# Side-chain changes in a nanobody designed against a DUF1572 protein

The starting design was a 122-residue nanobody (VHH), modelled against a largely helical face of a DUF1572 domain-containing protein from Bacteroidota. All structures and binding outcomes here were computed, and none was measured in an assay.

Target sequence: MRNSYLESVIKQITYYKSLGDKTFCQLTKEQLFFQQNNESNSIAIIVKHIAGNMLSRWTNIFTEDGEKSWRNRDDEFVNTFTSKEAMIAYWEKGWSTFSNTLNSLNEKDLERIIYIRNQGHTVTEAINRQICHYPYHIGQIVFLGKMLQNENWESLSIPKNSSKQYNQEKFNIEKSRKHFTDDL

Starting nanobody: DVQLVESGGGSVQAGGSLRLSCAASGRTSSIDAMAWFRQAPGKEREFVVAIFLSDGSTSYADSVKGRFTISVDNAKDTVYLQMNSLKPEDTAVYYCAAFILSGRDMSVYVYWGLGTQVTVSS

The predicted pose of the binder on its target:
């Protein structure tokens, strides 16, 4: 039986990935690659950064450092994707790598030591580090998507002006064990 | 240079099934991932599913999870998309794509098929 920590992590990262997916579906290539100015990141740049980080952190975690020698973090902030679909393929590769690694772990692995830039982390600490990092950037993706789509934006959360009804429906159900992402 | 040829599209009633095929030729040993994208009239092309050839891992769009299954026949360099429990909103042109992911400079090279029409009537 998988413990509740690993199960919850996997469900939550799946949900946060879906927020990115739903944002990309609403946007054109031009919007995904748009930069307000030289100091701002496009959604595509943020995708490059997230996926590059995932490939580095979550490949061969017990035998290689989480900062791979091939990784050049500064290059992650250069917009080099040639198409929306190229961006999505890289996004999917990063998340697939992360998800596969999480699914390979068991409870006993959580206390094992892995290294990021020679700094030792328990597997739990490394997971916690990254599950705070990735949603930070997904928040940026959603914010930029909403800004770019303006009034055409399709909400990714509880529909506007529906919170009271949503709560009534939830409180009419008997108490049960459920993850909040199960209904999303 | 990779060439992709889709087949298996057609018309089906809601609740039905279709099986799409994508045959790859050329430098197929360099392909890192195969995927299906779809484009409905007036909409942007959207991701459906990918399979990563090195480890067989898959990623599905939420809208198709549990209904669609991707598989690969390496002996024939062919990728299949089994589409079950089809809905009218699945109506689209389905495109096969092949991705070559360069790890050195993090470049992605994409090759596209011409697409195959899937029409699901209510």
């Amino acid at each position: 039986m998988r413990n509740s920590y690993l199960e919850s992590v996997i469900k939550q990262i799946t949900y946060y990935k879906s927020l990115g997916d739903k944002t990309f579906c609403q946007l054109t290539k031009e919007q995904l690659f748009f930069q307000q100015n030289n100091e701002s990141n496009s959604i595509a740049i943020i995708v490059k950064h997230i996926a590059g980080n995932m490939l580095s952190r979550w490949t061969n975690i017990f035998t290689e450092d989480g900062e791979k020698s091939w990784r050049n973090r500064d290059d992650e902030f250069v917009n080099t994707f040639t198409s929306k679909e190229a961006m999505i393929a890289y996004w999917e590769k990063g998340w697939s790598t992360f998800s596969n690694t999480l699914n390979s772990l068991n409870e006993k692995d959580l206390e094992r030591i892995i290294y990021i830039r020679n700094q030792g982390h328990t597997v739990t600490e490394a997971i916690n580090r990254q599950i705070c990092h990735y949603p930070y950037h997904i928040g940026q993706i959603v914010f930029l998507g909403k800004m770019l789509q303006n009034e055409n934006w399709e909400s990714l959360s509880i529909p506007k002006n529906s919170s009271k009804q949503y709560n009534q429906e939830k409180f009419n159900i008997e108490k049960s064990r459920k993850h909040f992402t199960d209904d999303l | 240079d990779v060439q992709l040829v889709e087949s298996g599209g057609g018309s089906v009633q809601a609740g039905g099934s279709l099986r799409l095929s994508c045959a790859a030729s050329g430098r197929t040993s360099s392909i890192d991932a195969m995927a299906w994208f779809r484009q409905a009239p007036g909409k942007e092309r959207e991701f459906v599913v990918a399979i990563f050839l090195s480890d067989g891992s898959t990623s599905y769009a939420d809208s198709v999870k549990g209904r669609f299954t991707i598989s690969v026949d390496n002996a024939k360099d062919t990728v299949y998309l089994q589409m079950n429990s089809l809905k009218p909103e699945d109506t689209a042109v389905y495109y096969c794509a092949a991705f070559i992911l360069s790890g050195r400079d993090m470049s992605v090279y994409v090759y596209w098929g011409l697409g195959t029409q899937v029409t699901v009537s209510s």

Residues are numbered sequentially along each chain, not by an antibody scheme. The nanobody's framework set F37, R45 and W112 against target E85, F37 and F47 against target I88, and E44 against target T28. Framework F47 also reached target E92. In CDR2, F52 lay across target E92 and K93, while S57 and S59 hydrogen-bonded to target S96 and E92, respectively. In CDR3, F99 met target A89, M106 met W70 and Y90, V108 rested on F81, A86 and Y90, and V110 touched A86.

Each variant was built from and compared with the reference, meaning the best design up to that point.

## T58I/M106G

The variant T58I/M106G outperformed the starting design in silico and became the reference. CDR2 position 58 made no steady target contact as either threonine or isoleucine. In CDR3, the methionine's packing against target W70 and Y90 was lost, and G106 only grazed target K48, T80, F81 and Y90. Glycine may have let the loop settle into a more suitable shape, but the contacts did not explain the gain, and neither change was tested alone.

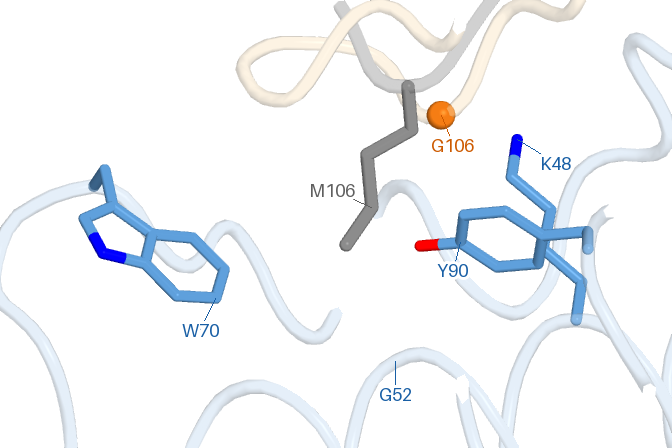
Binder M106G near target K48, G52, W70 and Y90, with the old side chain gray, the new one orange and target residues blue. These views use one predicted model apiece and draw its polar contacts as dashes; the text follows the consensus of the predictions, so the two can differ.

## F52L/V108Q

Combining F52L with V108Q was predicted to destabilize the complex severely. In the reference, binder F52 covered target E92 and K93, and binder V108 occupied the hydrophobic patch of target F81, A86 and Y90. The variant could not be placed reliably on the target. A polar glutamine probably suited that patch poorly, although loss of the aromatic ring could also have been responsible.

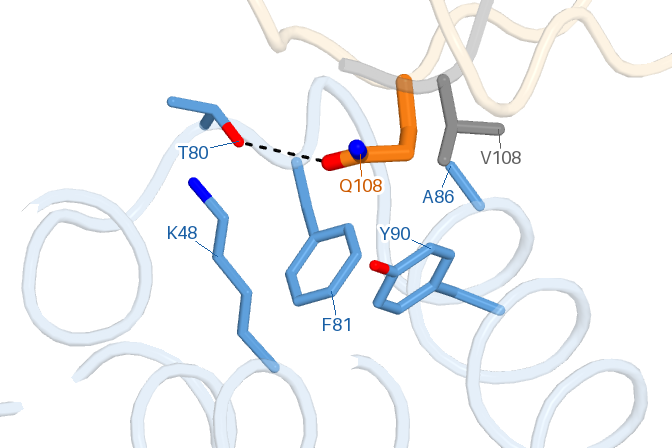
Binder V108Q beside target K48, T80, F81, A86 and Y90.

## F52K/S107G

F52K/S107G came out far behind in the prediction, with no dependable binding geometry. Lysine replaced a flat ring with a flexible, charged chain, which might have paired with target E92 but risked repulsion from target K93. Binder S107 had only brushed target T80, yet a second glycine next to G106 may have left CDR3 too flexible.

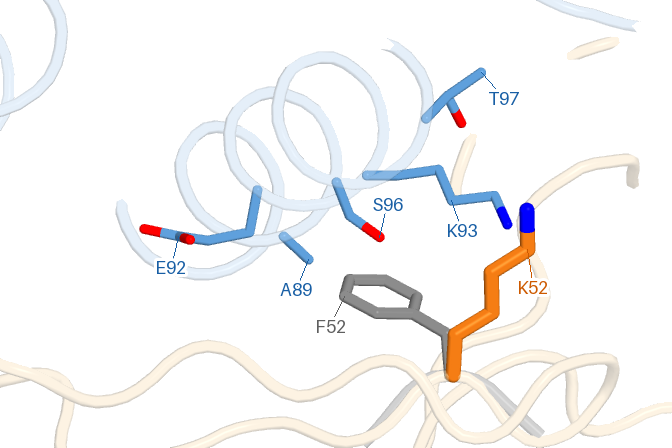
Binder F52K, overlaid on the earlier design's pose, with target A89, E92, K93, S96 and T97.

## F52N/D105T

By the score, F52N/D105T was greatly inferior to the reference, and its position on the target was uncertain. The small, polar asparagine offered little surface to cover the aliphatic stems of target E92 and K93. Binder D105 had hydrogen-bonded to target K48 through its backbone, a bond that a β-branched threonine could have disturbed by reshaping the loop.

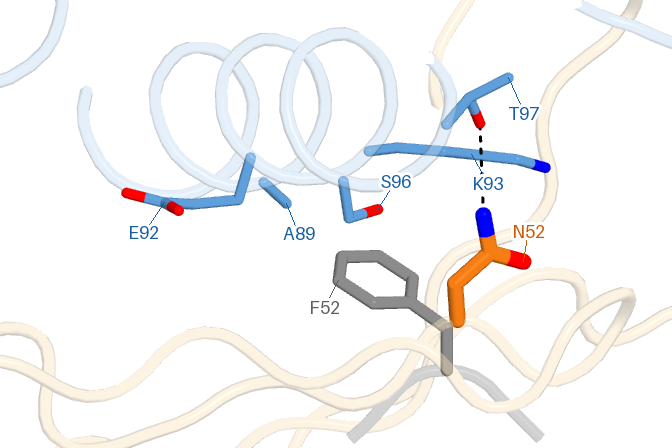
Binder F52N among target A89, E92, K93, S96 and T97.

## F52Y/S107Q

The pair F52Y/S107Q underperformed by a wide margin in silico and gave no trustworthy model of the complex. Tyrosine kept the ring that had lain on target E92 and K93, but its hydroxyl may have lacked room or a partner. A contribution from the longer glutamine, at a position that had lightly touched target T80, could not be excluded.

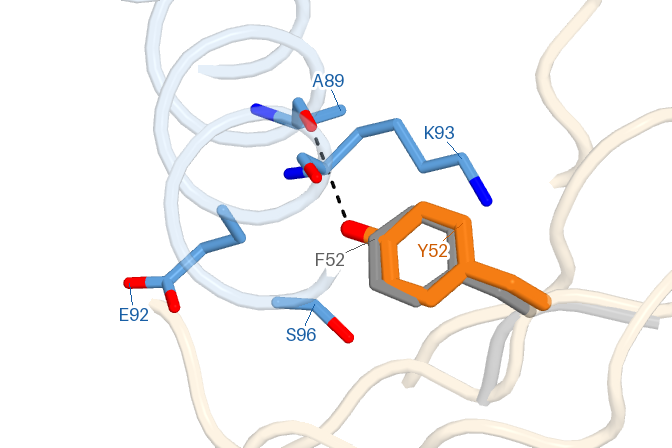
Binder F52Y next to target A89, E92, K93 and S96.

## F52R/S57T

With F52R/S57T, the design fell far behind in the prediction, and no clear binding mode emerged. Arginine brought positive charge to a site beside target K93. Threonine retained a hydroxyl like the one on binder S57, which had hydrogen-bonded to target S96, but added a methyl group. Either the charge or the extra branching may have unsettled CDR2.

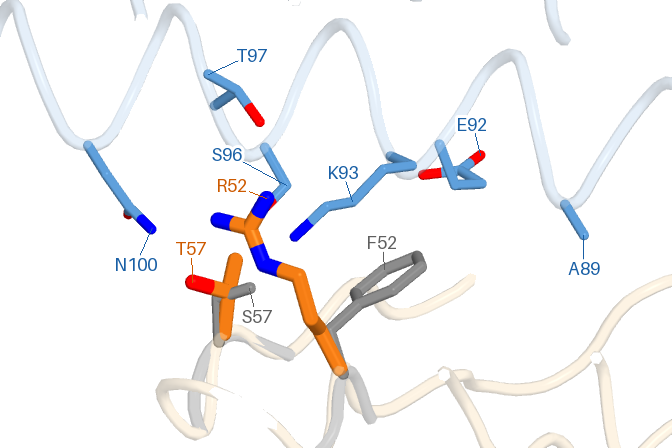
Binder F52R/S57T, superimposed on the earlier design's pose, near target E92, K93, S96 and N100.

## F99Y/G106L

A large destabilization of the complex was predicted for F99Y/G106L. Binder F99 had rested against target E85 and A89, and G106 had skirted target K48, T80, F81 and Y90. The new contacts could not be assigned with confidence. Both changes added bulk, so crowding was a plausible cause, as was a polar hydroxyl near the methyl group of target A89.

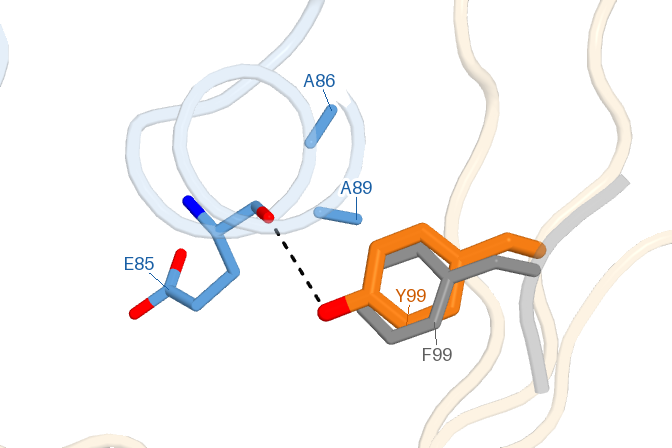
Binder F99Y with target E85, A86 and A89.

## D55Y

The single change D55Y left the design far inferior by the score and without a reliable placement. Binder D55 had made only glancing contact with target K93 and N100, so the loss was larger than its contacts suggested. The aspartate may have supplied electrostatic attraction to the lysine, which needs no close packing, or the tyrosine may have been too large for the site.

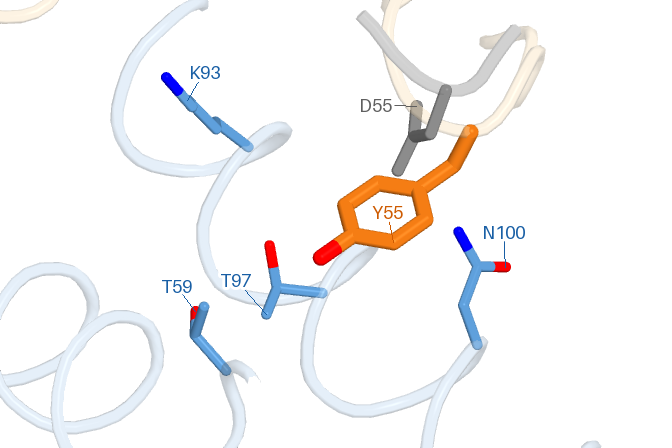
Binder D55Y near target T59, K93, T97 and N100.

## G103L/S107K

G103L/S107K was predicted to stabilize the complex and was carried forward alongside T58I/M106G. Whereas binder G103 had only skimmed target W70, L103 packed against target L55, Y90 and K93 and formed a backbone hydrogen bond to Y90. Binder K107 leaned on target T80, which the serine had scarcely reached. Burial of leucine against a largely nonpolar surface was a likely benefit, though its share could not be separated from that of the lysine.

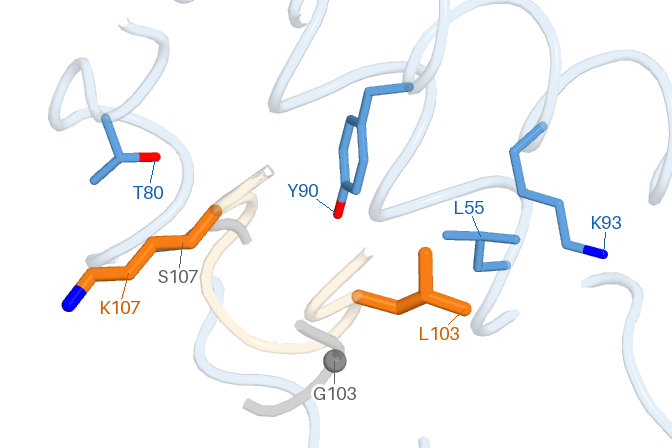
Binder G103L/S107K with target L55, T80, Y90 and K93.

## F52Y/R104N

Against the new reference, F52Y/R104N underperformed heavily in silico, and its docking was unresolved. Binder F52 had contacted target E92, K93 and S96, while binder R104 had lain against target W70. Asparagine was probably too short to reproduce the arginine's packing on the indole ring. Tyrosine at binder position 52 again accompanied a large loss, but again with a second change.

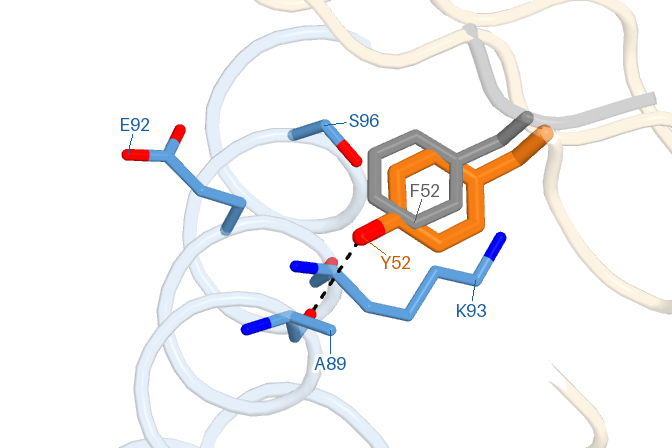
Binder F52Y alongside target A89, E92, K93 and S96.

## D105H/G106W

The prediction put D105H/G106W far behind the reference. Binder W106 nevertheless packed widely, against target K48, G52, W70, D75, E76 and Y90. It also hydrogen-bonded to the backbone of target N72 and kept its own backbone bond to target T80, while binder L103 gained contact with target W70.

Binder H105, however, lost the aspartate's backbone bonds to target K48 and T80 and only grazed target D75. Those lost bonds, or strain from fitting tryptophan into a glycine position, may have outweighed the added contact.

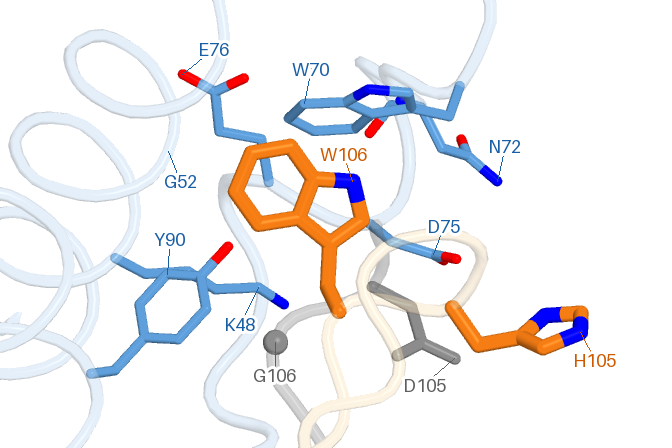
Binder D105H/G106W among target K48, G52, W70, N72, D75, E76 and Y90.

## S57K

On its own, S57K was predicted to destabilize the complex strongly, and it yielded no credible arrangement of the two proteins. In this reference, binder S57 lay in light contact with target S96 and N100. A long, charged side chain probably fitted poorly so near the helix, where a small hydroxyl had been accommodated.

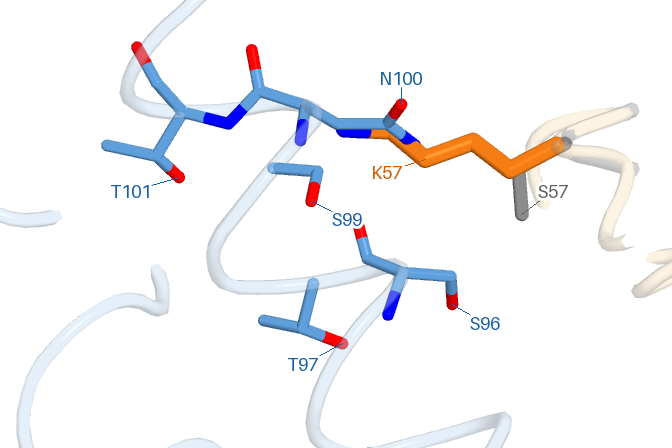
Binder S57K, laid onto the earlier design's pose, beside target S96, T97, S99, N100 and T101.

## D55H/R104M

D55H/R104M proved much inferior by the score, and its orientation on the target remained in doubt. Histidine removed the negative charge near target K93, as tyrosine had, which was consistent with a role for that charge. Methionine could in principle still pack on target W70, but could not offer the cation–π attraction available to arginine. The two effects were not separated.

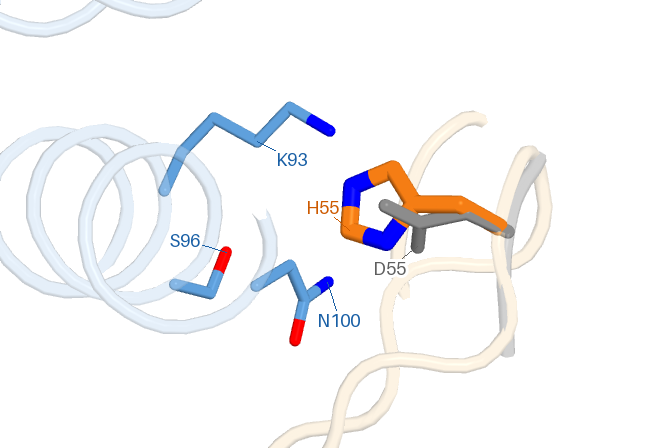
Binder D55H, placed on the earlier design's pose, near target K93, S96 and N100.

## S59N/K107I

S59N/K107I came out about level in the prediction and was not adopted. Binder N59 preserved the serine's packing and hydrogen bond with target E92 and added a bond to that residue's backbone. Binder I107 made less contact with target T80 than the lysine had, and binder D105 lost its backbone bond to T80. A gain in CDR2 may have offset a loss in CDR3.

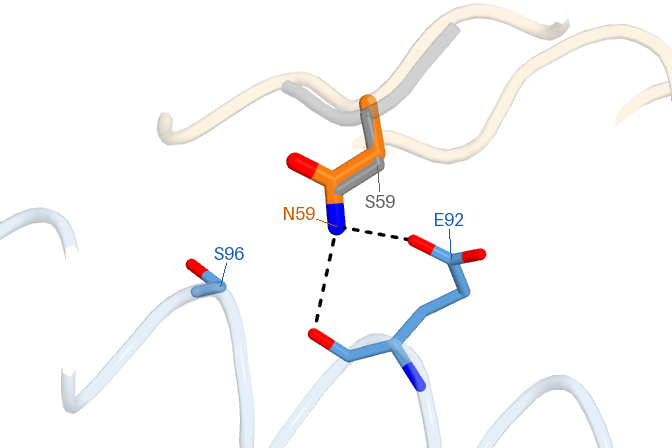
Binder S59N with target E92 and S96.

## F99L

F99L outperformed the reference in silico and was retained. Leucine packed on target A89 just as phenylalanine had, so the contacts did not account for the gain. A smaller aliphatic side chain may have fitted more easily against the helix, an interpretation also compatible with the loss seen for F99Y/G106L.

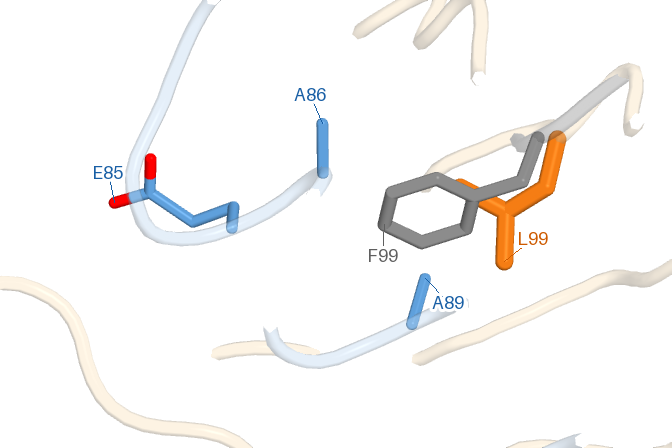
Binder F99L beside target E85, A86 and A89.

## The resulting design and the target's preferences

The best design overall carried T58I/F99L/G103L/M106G/S107K. It came out far ahead of the starting nanobody in the prediction, with a confidently modelled interface.

Final nanobody: DVQLVESGGGSVQAGGSLRLSCAASGRTSSIDAMAWFRQAPGKEREFVVAIFLSDGSISYADSVKGRFTISVDNAKDTVYLQMNSLKPEDTAVYYCAALILSLRDGKVYVYWGLGTQVTVSS

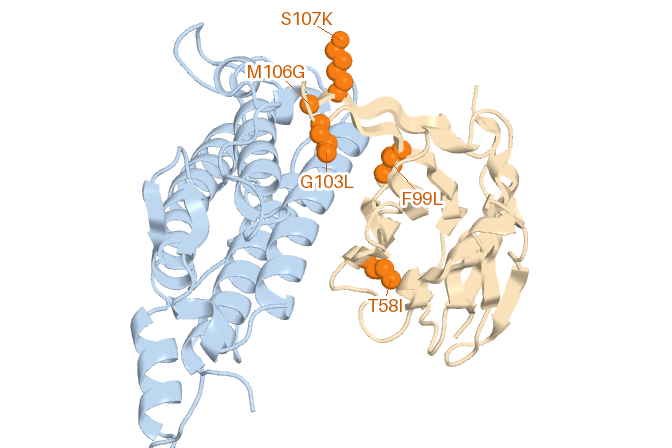
The whole final complex, with the target pale blue, the binder pale orange and side chains that differ from the start as orange spheres.

In the final model, binder F37, R45 and W112 packed against target E85, F47 against I88 and E92, and V110 against A86. None of these binder positions was varied. Binder E44 and D55 formed salt bridges with target K84 and K93, respectively.

In CDR3, the predictions favored medium-sized aliphatic side chains on the target's nonpolar surface: L99 on target A89, L103 on target L55 and Y90, and V108 on target F81, A86 and Y90. They also favored R104, the D105–G106 backbone bonded to target K48 and T80, and K107 against T80. Among the retained changes, only F99L was shown to help by itself. In CDR2, they favored phenylalanine at position 52 over target E92, K93 and S96, aspartate at 55 near target K93, and small polar residues at 57 and 59 facing target S96 and E92.

The changes to avoid, as predicted, were D55Y and S57K and, on the evidence of paired changes only, replacement of binder F52, R104 or D105, glutamine at 108, tyrosine at 99, and bulk at 106, even when that bulk added contacts.